# Side-chain swaps in a nanobody designed against the toxin RelE

The target was the addiction module toxin RelE, possibly a single domain of it: MRVEYDPDFLKQLKKLDVRIRNRFKKVIIIFSKDPNNSVLNNHKLKDEWVGYRSIDVTNDYRAIYEEVKVGNETFAYFSAFGTHEELYSSIN

The starting nanobody, numbered sequentially along its chain: QVQLQESGGGTVQPGGSLKLSCSAAPEIAYRIRTMGWFRQAPGQEREFVAGIRWISGYTYYADSVKGRFTISRDNAMNAVYLQMNSVKAEDTAVYYCAATTDRRLRRGPEGYDYWGQGTQVTVSS

Predicted complex (target, then binder):
Amino acid sequence: MRVEYDPDFLKQLKKLDVRIRNRFKKVIIIFSKDPNNSVLNNHKLKDEWVGYRSIDVTNDYRAIYEEVKVGNETFAYFSAFGTHEELYSSIN
Amino acid sequence: QVQLQESGGGTVQPGGSLKLSCSAAPEIAYRIRTMGWFRQAPGQEREFVAGIRWISGYTYYADSVKGRFTISRDNAMNAVYLQMNSVKAEDTAVYYCAATTDRRLRRGPEGYDYWGQGTQVTVSS
Repeated sequence: MRVEYDPDFLKQLKKLDVRIRNRFKKVIIIFSKDPNNSVLNNHKLKDEWVGYRSIDVTNDYRAIYEEVKVGNETFAYFSAFGTHEELYSSIN
Repeated sequence: QVQLQESGGGTVQPGGSLKLSCSAAPEIAYRIRTMGWFRQAPGQEREFVAGIRWISGYTYYADSVKGRFTISRDNAMNAVYLQMNSVKAEDTAVYYCAATTDRRLRRGPEGYDYWGQGTQVTVSS
């Protein structure tokens, strides 16, 4: 799975502790090889985040992406990074 | 101070078709994450019609228009479109283009940062 990053995603990642950033680097390697690897807990989101997907980076941190189709190819566009509370506090 | 500009409104017969367009000023286009259409009939609240995510093209619709209306976008032109098919009398309204920097689905007008001036659609025999 090819990956692309929103500038806002990268900006959020830069604010975080190096341990979380290093964990994401490991997680994205796993994702690129097999986005369905069970360690990722990859799942569709609903309600206000409908159309997005989530993968686990740490026990609390999530990476939010959407699939973008270009012709017959699909790539993952990573859009938001944060804790479960930060991302879902306004969603039930 | 026109940041979003609608066009394509007019009169259409019941069962007919009409295509609305909206262009975003370059000054705001790079910040937009979701664009959509709202409509307002006289004496009614402005209601959500359709939305599209800028990057993925993910679309979502109000139940009242699902299957009849199609939203699309052209990122090179900073534009969104609303193809209205099988139109009904209740589709008569002023249609507003709206845009937001929020990635989340926003169905209320308060979730949108930018608004067009509106274009009238009238469905009549």

All structures and binding outcomes here are a model's predictions, not measurements.

## Arg104→Tyr

In the starting design, the initial reference, Arg104 of CDR3 lay against the target's Glu48 and Trp49. Swapping it for tyrosine gave a large predicted loss. The model could not place the variant reliably. A rigid, neutral ring may be a poor substitute for a flexible, positive side chain beside a glutamate.

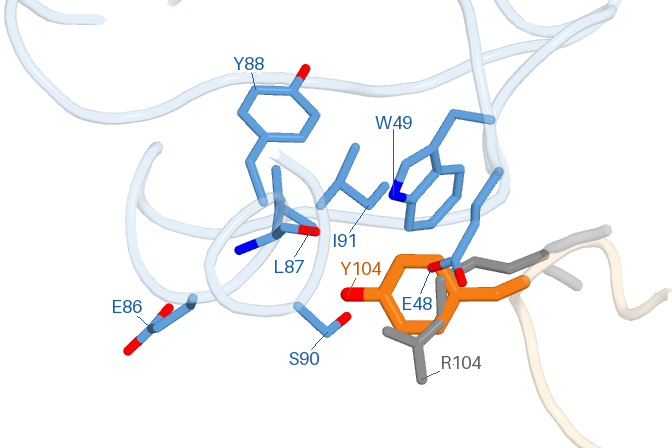
Arg104→Tyr near target Glu48 and Trp49, overlaid on the reference pose, with the old side chain gray, the new one orange and target residues blue. These views use one predicted model apiece and draw its polar contacts as dashes; the discussion ignores those that don't recur across predictions.

## Tyr58→Ile/Arg104→Leu

Tyr58 of CDR2 rested on target Val50 and Gly51, and Arg104 on Glu48 and Trp49. With aliphatic residues at both positions, the nanobody was much less likely to bind, by the model. No dependable complex emerged, and the cost of removing the ring could not be separated from that of removing the charge.

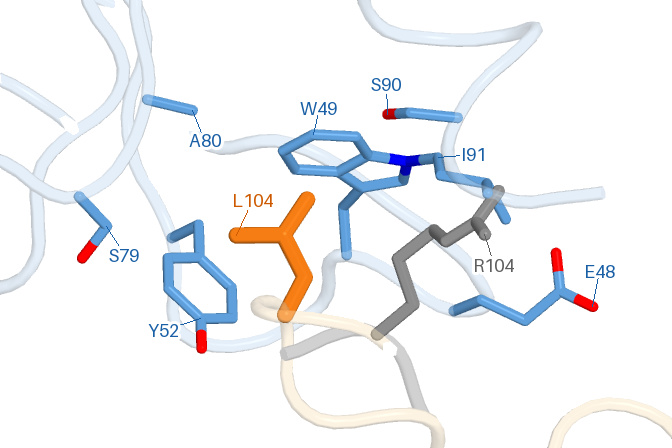
Arg104→Leu with target Glu48, Trp49 and Tyr52.

## Tyr58→Phe

This swap removed only the hydroxyl from the ring that covered target Val50 and Gly51. The predicted loss was large, and the binding position became uncertain. The hydroxyl seemed to matter, but it had no identified hydrogen bond to the target, so the contacts did not explain why.

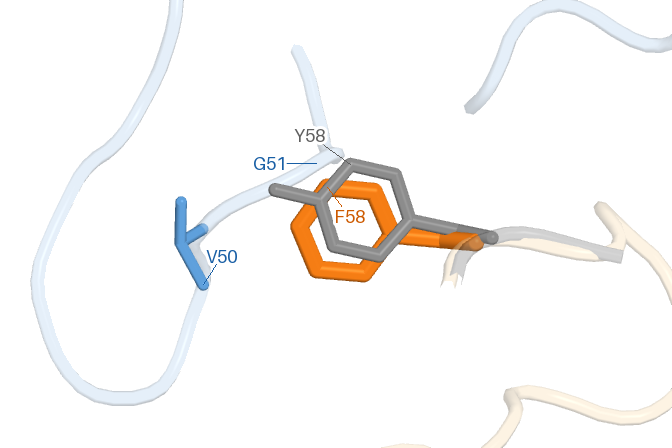
Tyr58→Phe beside target Val50 and Gly51, overlaid on the reference pose.

## Arg53→Tyr/Tyr58→Arg

Arg53 of CDR2 hydrogen-bonded to the target backbone at Glu48 and Val50 and leaned on Tyr52, while the nanobody's Tyr58 met Val50 and Gly51. Exchanging the two side chains brought a large predicted loss, with no trustworthy placement. Arginine and tyrosine probably each suited their original spot, though either swap could have been responsible.

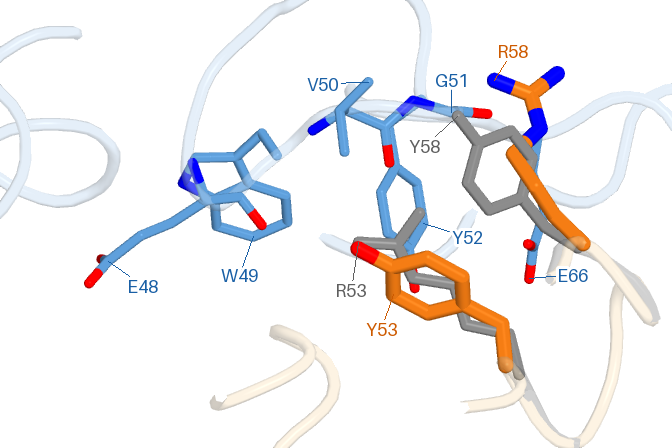
Arg53→Tyr/Tyr58→Arg along target Glu48 to Tyr52, overlaid on the reference pose.

## Arg103→Pro

Arg103 of CDR3 formed salt bridges with target Asp6 and Asp8, touched Tyr52 and Ser79, and hydrogen-bonded to the Ser79 backbone. Proline here gave a predicted gain, and the variant became the reference. Pro103 sat against the target's Trp49, with a hydrogen bond from its backbone to Tyr52. Proline stiffens a loop and fits well against aromatic rings, which may have outweighed the lost salt bridges. These may also have been redundant, since the nanobody's Arg33 engaged the same aspartates.

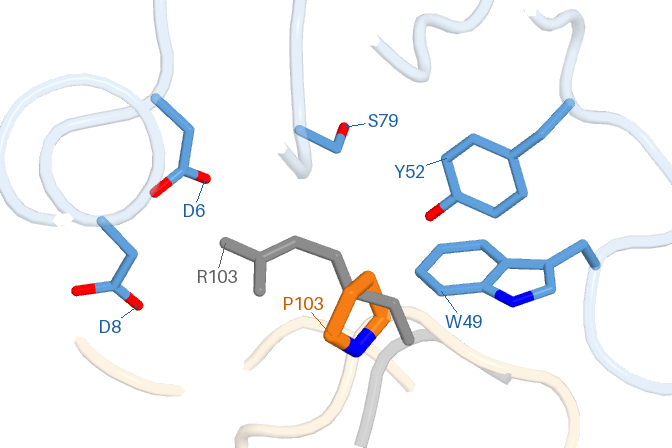
Arg103→Pro with target Asp6, Asp8, Trp49, Tyr52 and Ser79.

## Ser56→Thr/Tyr58→Thr

Ser56 of CDR2 was hydrogen-bonded to target Glu66, and Tyr58 lay over Val50 and Gly51. Two threonines made the nanobody less likely to bind, by the model. Thr56 kept the bond and also reached target Val68, whereas Thr58 had no lasting contact. The missing ring was the likelier cause, although the swaps were not tested apart.

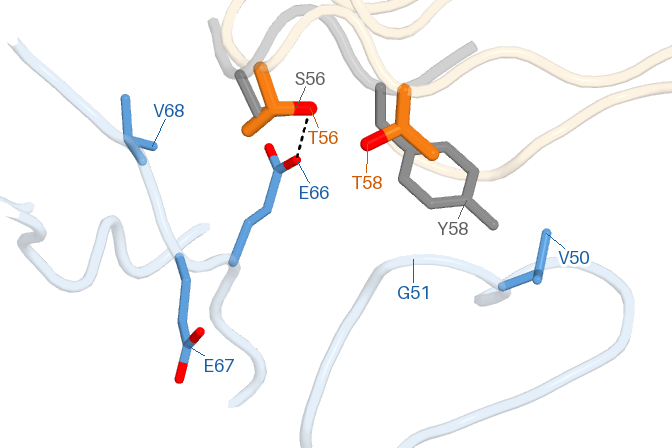
Ser56→Thr/Tyr58→Thr with target Val50, Gly51, Glu66 and Val68.

## Thr34→Ser/Ile55→Val

Thr34 of CDR1 had no consistent contact with the target, and Ile55 of CDR2 touched its Tyr77. Shortening both produced a predicted gain, and both swaps joined Pro103 in the reference. Ser34 stayed out of the interface, while Val55 met target Val68 as well as Tyr77. The smaller side chain may have seated better on this hydrophobic patch, but an indirect effect of Ser34 remained possible.

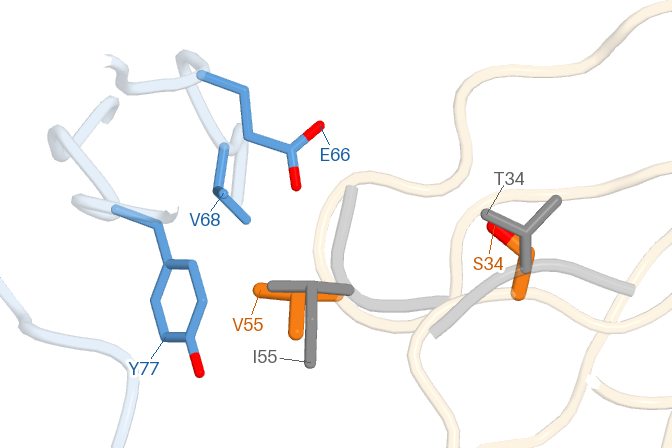
Thr34→Ser/Ile55→Val, with target Glu66, Val68 and Tyr77.

## Tyr58→Gly/Arg106→Pro

In the new reference, Tyr58 rested on target Gly51, and Arg106 of CDR3 only grazed Glu48. Glycine and proline together caused a large predicted loss. Neither held on to the target, and the nanobody's Val55 and Leu105 lost touch with Val68 and Glu48, respectively. Its Arg53 gained contact with Gly51 and a salt bridge to Glu66, and its Tyr60 reached Val50. This rearrangement suggested that the original residues helped position their neighbours.

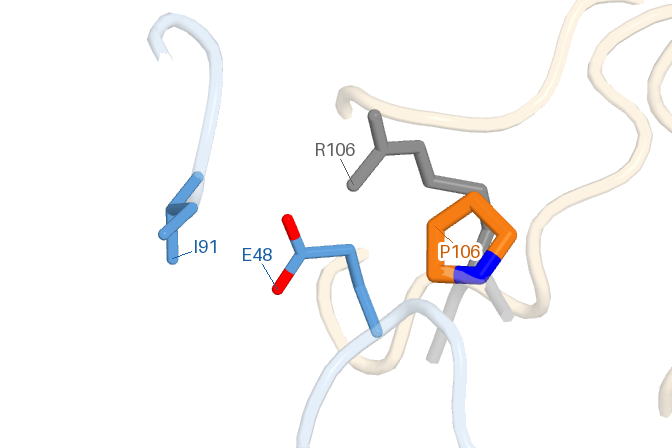
Arg106→Pro with target Glu48 and Ile91.

## Val55→Met/Ser56→Gly

Val55 contacted target Val68 and Tyr77, next to the hydrogen bond between Ser56 and target Glu66. By the model, this variant was far less likely to bind. The nanobody shifted, bringing Met55 against Gly51, Tyr52 and Glu66 and leaving Gly56 just brushing Val50. Methionine may have been too long for the original patch, and glycine had no hydroxyl to offer the glutamate.

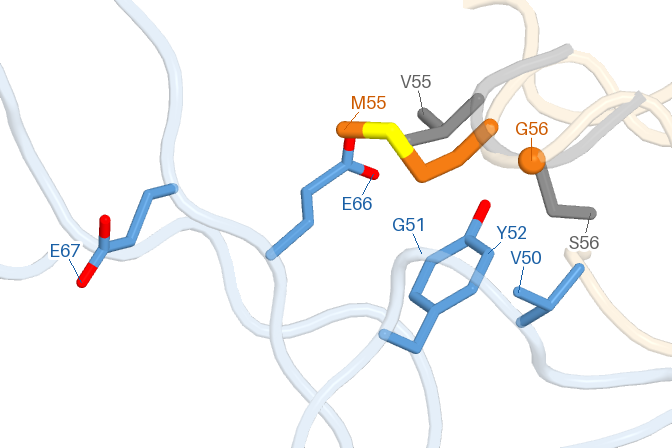
Val55→Met/Ser56→Gly near target Val50, Tyr52 and Glu66, with the old binder overlaid on the new pose.

## Leu105→Arg/Glu110→Gln

Leu105 of CDR3 lay against target Glu48, their backbones joined by a hydrogen bond, while Glu110 had no regular partner on the target. A large predicted loss followed these swaps. The nanobody bound in another orientation, with Arg105 skimming target Asn92 and Gln110 still unengaged. Added positive charge near an acidic residue thus did not ensure a salt bridge, and leucine may have helped keep the backbones aligned.

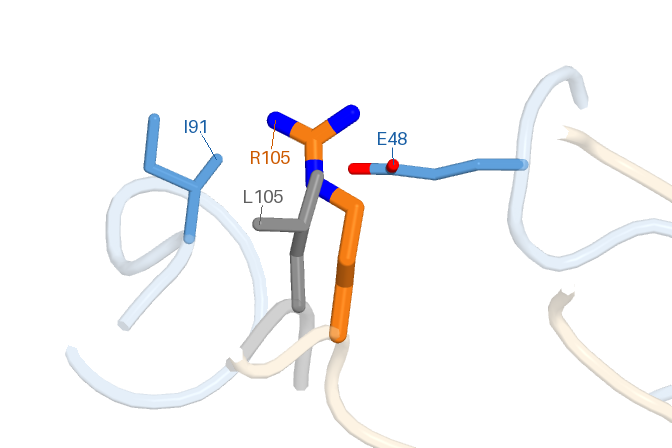
Leu105→Arg near target Glu48 and Ile91, with the old binder overlaid on the new pose.

## Arg53→Leu

Arg53 now hydrogen-bonded to the backbone of target Val50 and lay against Tyr52. Leucine alone was enough for a large predicted loss. The nanobody docked differently, with Leu53 on target Glu48. Leucine's side chain cannot donate a hydrogen bond, so the arginine's hold on the backbone probably helped set the orientation.

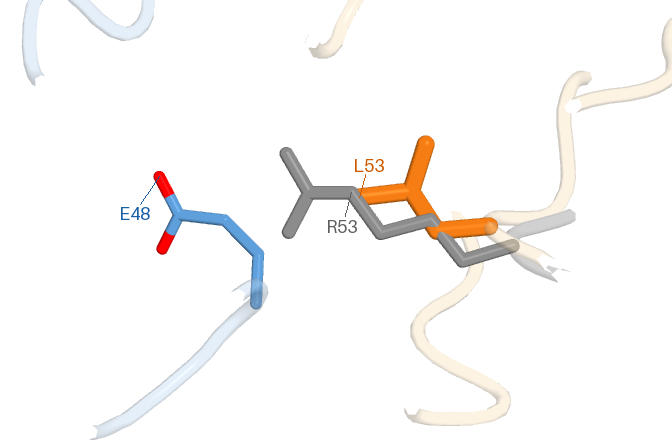
Arg53→Leu with target Glu48, the old binder overlaid on the new pose.

## Arg33→Asn/Tyr58→Asn

Arg33 of CDR1 made salt bridges with target Asp6 and Asp8 and a hydrogen bond to the Ser79 backbone, and Tyr58 covered Gly51. With two asparagines, binding was much less likely, by the model. Asn33 only brushed Asp6, and Asn58 had faint contact with Gly51 and Glu66. The nanobody's Arg53 traded its bond to Val50 for bonds to Tyr52 and Glu66, while its Tyr60 took up the Val50 backbone. Short, neutral amides probably replaced neither the arginine's charge nor the ring's surface.

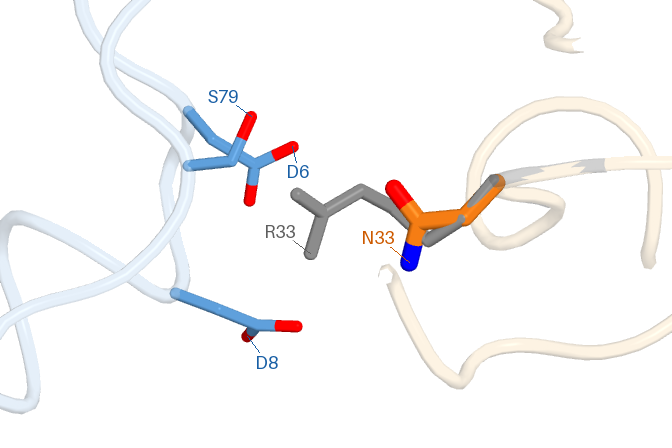
Arg33→Asn with target Asp6, Asp8 and Ser79.

## Tyr58→Leu

Here leucine replaced the ring that sat on target Gly51. The result was a large predicted loss and an unresolved binding position. As phenylalanine had also suggested, hydrophobic bulk alone seemed insufficient at this site.

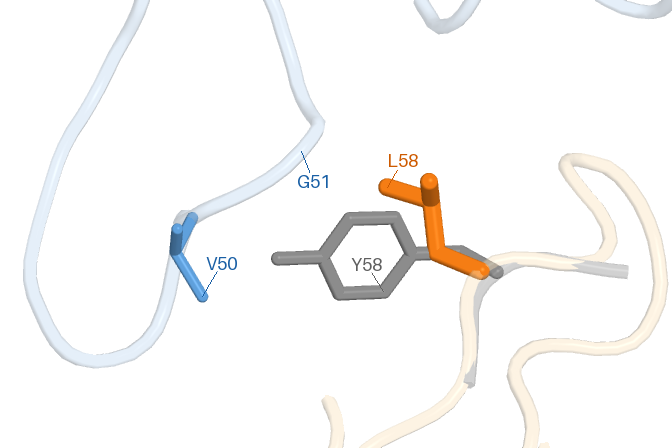
Tyr58→Leu beside target Val50 and Gly51, overlaid on the reference pose.

## Val55→Ile/Pro103→Leu

Val55 touched target Val68 and Tyr77, and Pro103 touched Trp49 while its backbone bonded to Tyr52. Enlarging both led to a predicted loss. Ile55 kept only Tyr77, as in the starting design. Leu103 retained proline's interactions and also pressed against Tyr52 and Ser79, and the nanobody's Arg53 regained its bond to the Glu48 backbone. The extra contacts may not have made up for a more flexible loop, the loss of Val68, or both.

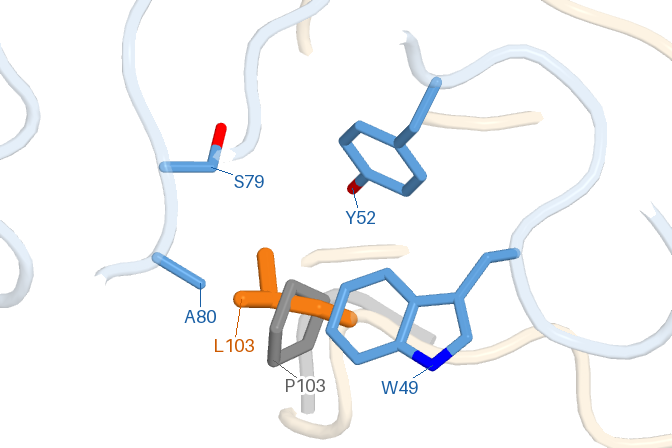
Pro103→Leu with target Trp49, Tyr52, Ser79 and Ala80.

## Pro103→Phe/Leu105→Pro

Pro103 lay on target Trp49, and Leu105 shared a backbone hydrogen bond with Glu48. This pair of swaps left the nanobody far less likely to bind, by the model. Phe103 kept proline's interactions and extended to Ala80 and Leu87, while Pro105 touched Glu48, Trp49 and Tyr52. The nanobody's Arg104 left Glu48 for Ile91, and its Arg53 paired with Glu66. The backbone bond at position 105 disappeared, plausibly because proline lacks an amide hydrogen, though the bulk of Phe103 may also have contributed.

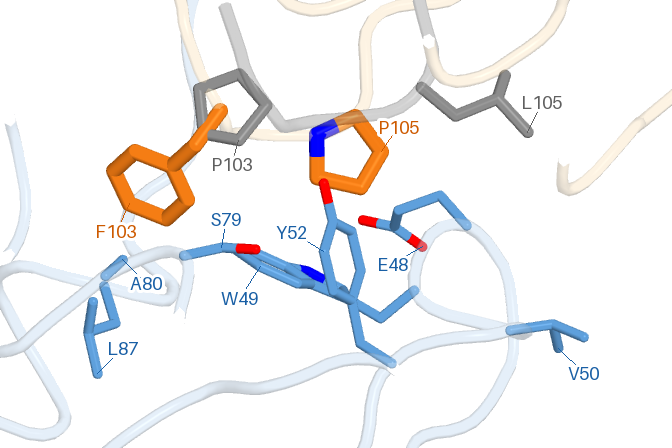
Pro103→Phe/Leu105→Pro with target Glu48, Trp49, Tyr52, Ala80 and Leu87.

## Arg53→Phe/Arg104→Gln

Arg53 held the target's Val50 backbone and touched Tyr52, while Arg104 lay along Glu48 and Trp49. Replacing both incurred a large predicted loss, and the model settled on no clear complex. Losing positive charge beside this partly acidic surface may have mattered, as may losing the backbone bond.

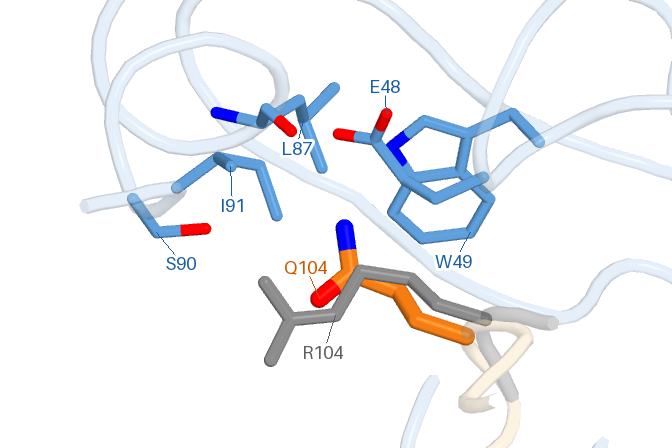
Arg104→Gln near target Glu48 and Trp49, overlaid on the reference pose.

## Arg33→Leu/Arg53→Val

Arg33 engaged target Asp6, Asp8 and Ser79, and Arg53 engaged Val50 and Tyr52. The predicted loss from making both hydrophobic was large. The variant could not be positioned with confidence, probably because neither side chain could form the arginines' salt bridges or hydrogen bonds.

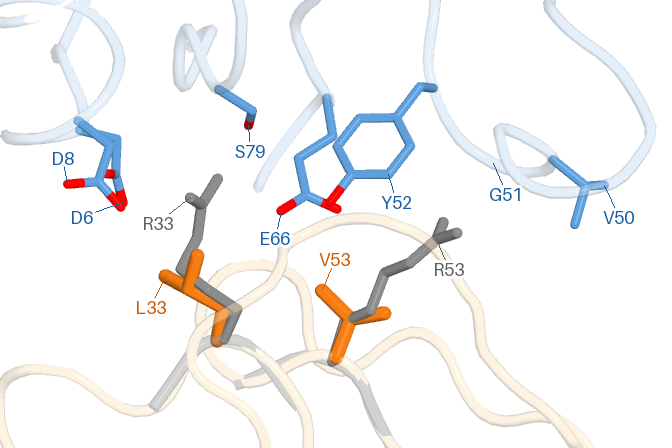
Arg33→Leu/Arg53→Val with target Asp6, Asp8, Val50, Tyr52 and Ser79, overlaid on the reference pose.

## Ser56→Trp/Arg104→Tyr

Ser56 bonded to target Glu66, and Arg104 contacted Glu48 and Trp49. Aromatic residues at both sites made binding much less likely, by the model, and yielded no reliable structure of the complex. Tryptophan may have crowded the glutamate, but Arg104→Tyr had already been costly alone in the starting design.

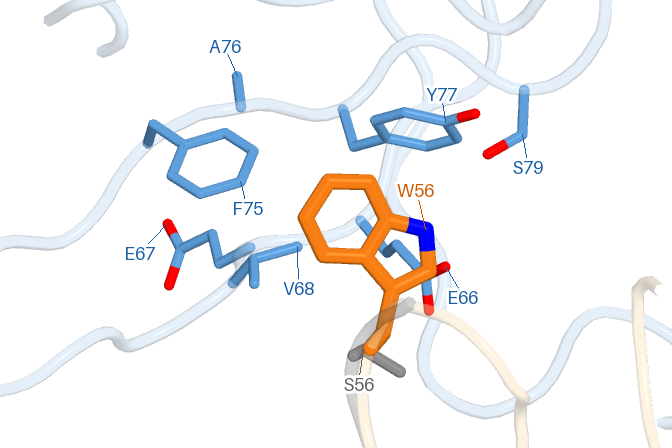
Ser56→Trp near target Glu66, Val68 and Tyr77, overlaid on the reference pose.

## Arg53→Gly

This swap removed the side chain that reached target Val50 and Tyr52. It gave a predicted loss, though a smaller one than leucine had. The nanobody took up another orientation, with no persistent contact from Gly53, again suggesting that arginine anchored the pose. The contacts did not show why glycine cost less.

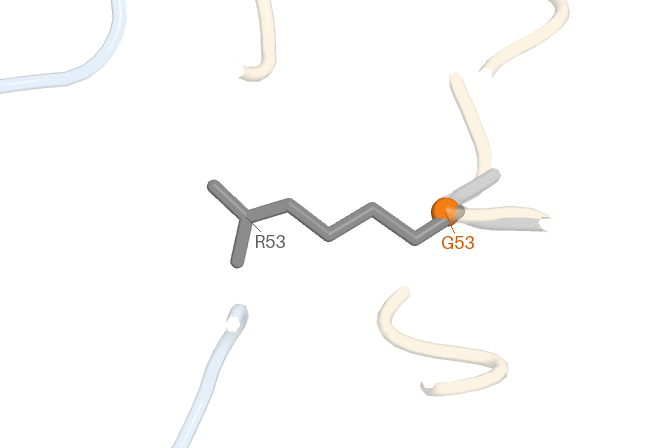
Arg53→Gly, with the old binder overlaid on the new pose and no target residue near enough to draw.

## The final design and the target's preferences

The best design carried Thr34→Ser/Ile55→Val/Arg103→Pro. It showed a large predicted gain over the start, although the model was only moderately confident of its interface.

Final sequence: QVQLQESGGGTVQPGGSLKLSCSAAPEIAYRIRSMGWFRQAPGQEREFVAGIRWVSGYTYYADSVKGRFTISRDNAMNAVYLQMNSVKAEDTAVYYCAATTDPRLRRGPEGYDYWGQGTQVTVSS

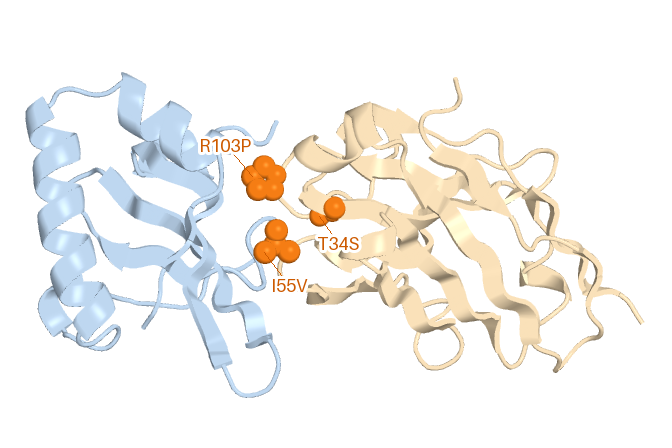
The final complex, with the target pale blue, the nanobody pale orange and the side chains that differ from the start as orange spheres.

The predictions favored a nanobody that gripped the target's loop from Glu48 to Tyr52. Arg53 bonded to that loop's backbone, Tyr58 covered Gly51, and Arg104 lay along Glu48 and Trp49. Single swaps supported keeping all three, down to the tyrosine's hydroxyl. At position 103, compact proline against Trp49 was preferred to arginine, despite the salt bridges given up.

The other preferences rested on paired swaps and were less certain. The model favored arginine at 33 for target Asp6 and Asp8, a small hydrophobic residue at 55 for Val68 and Tyr77, a small hydroxyl-bearing residue at 56 for Glu66, and leucine at 105 with its backbone bonded to Glu48. The predictions argued against neutralizing the arginines at 33, 53 and 104, replacing Tyr58, adding bulk at 55 or 103, or placing proline at 105. New contacts did not rescue variants that had given up these anchors.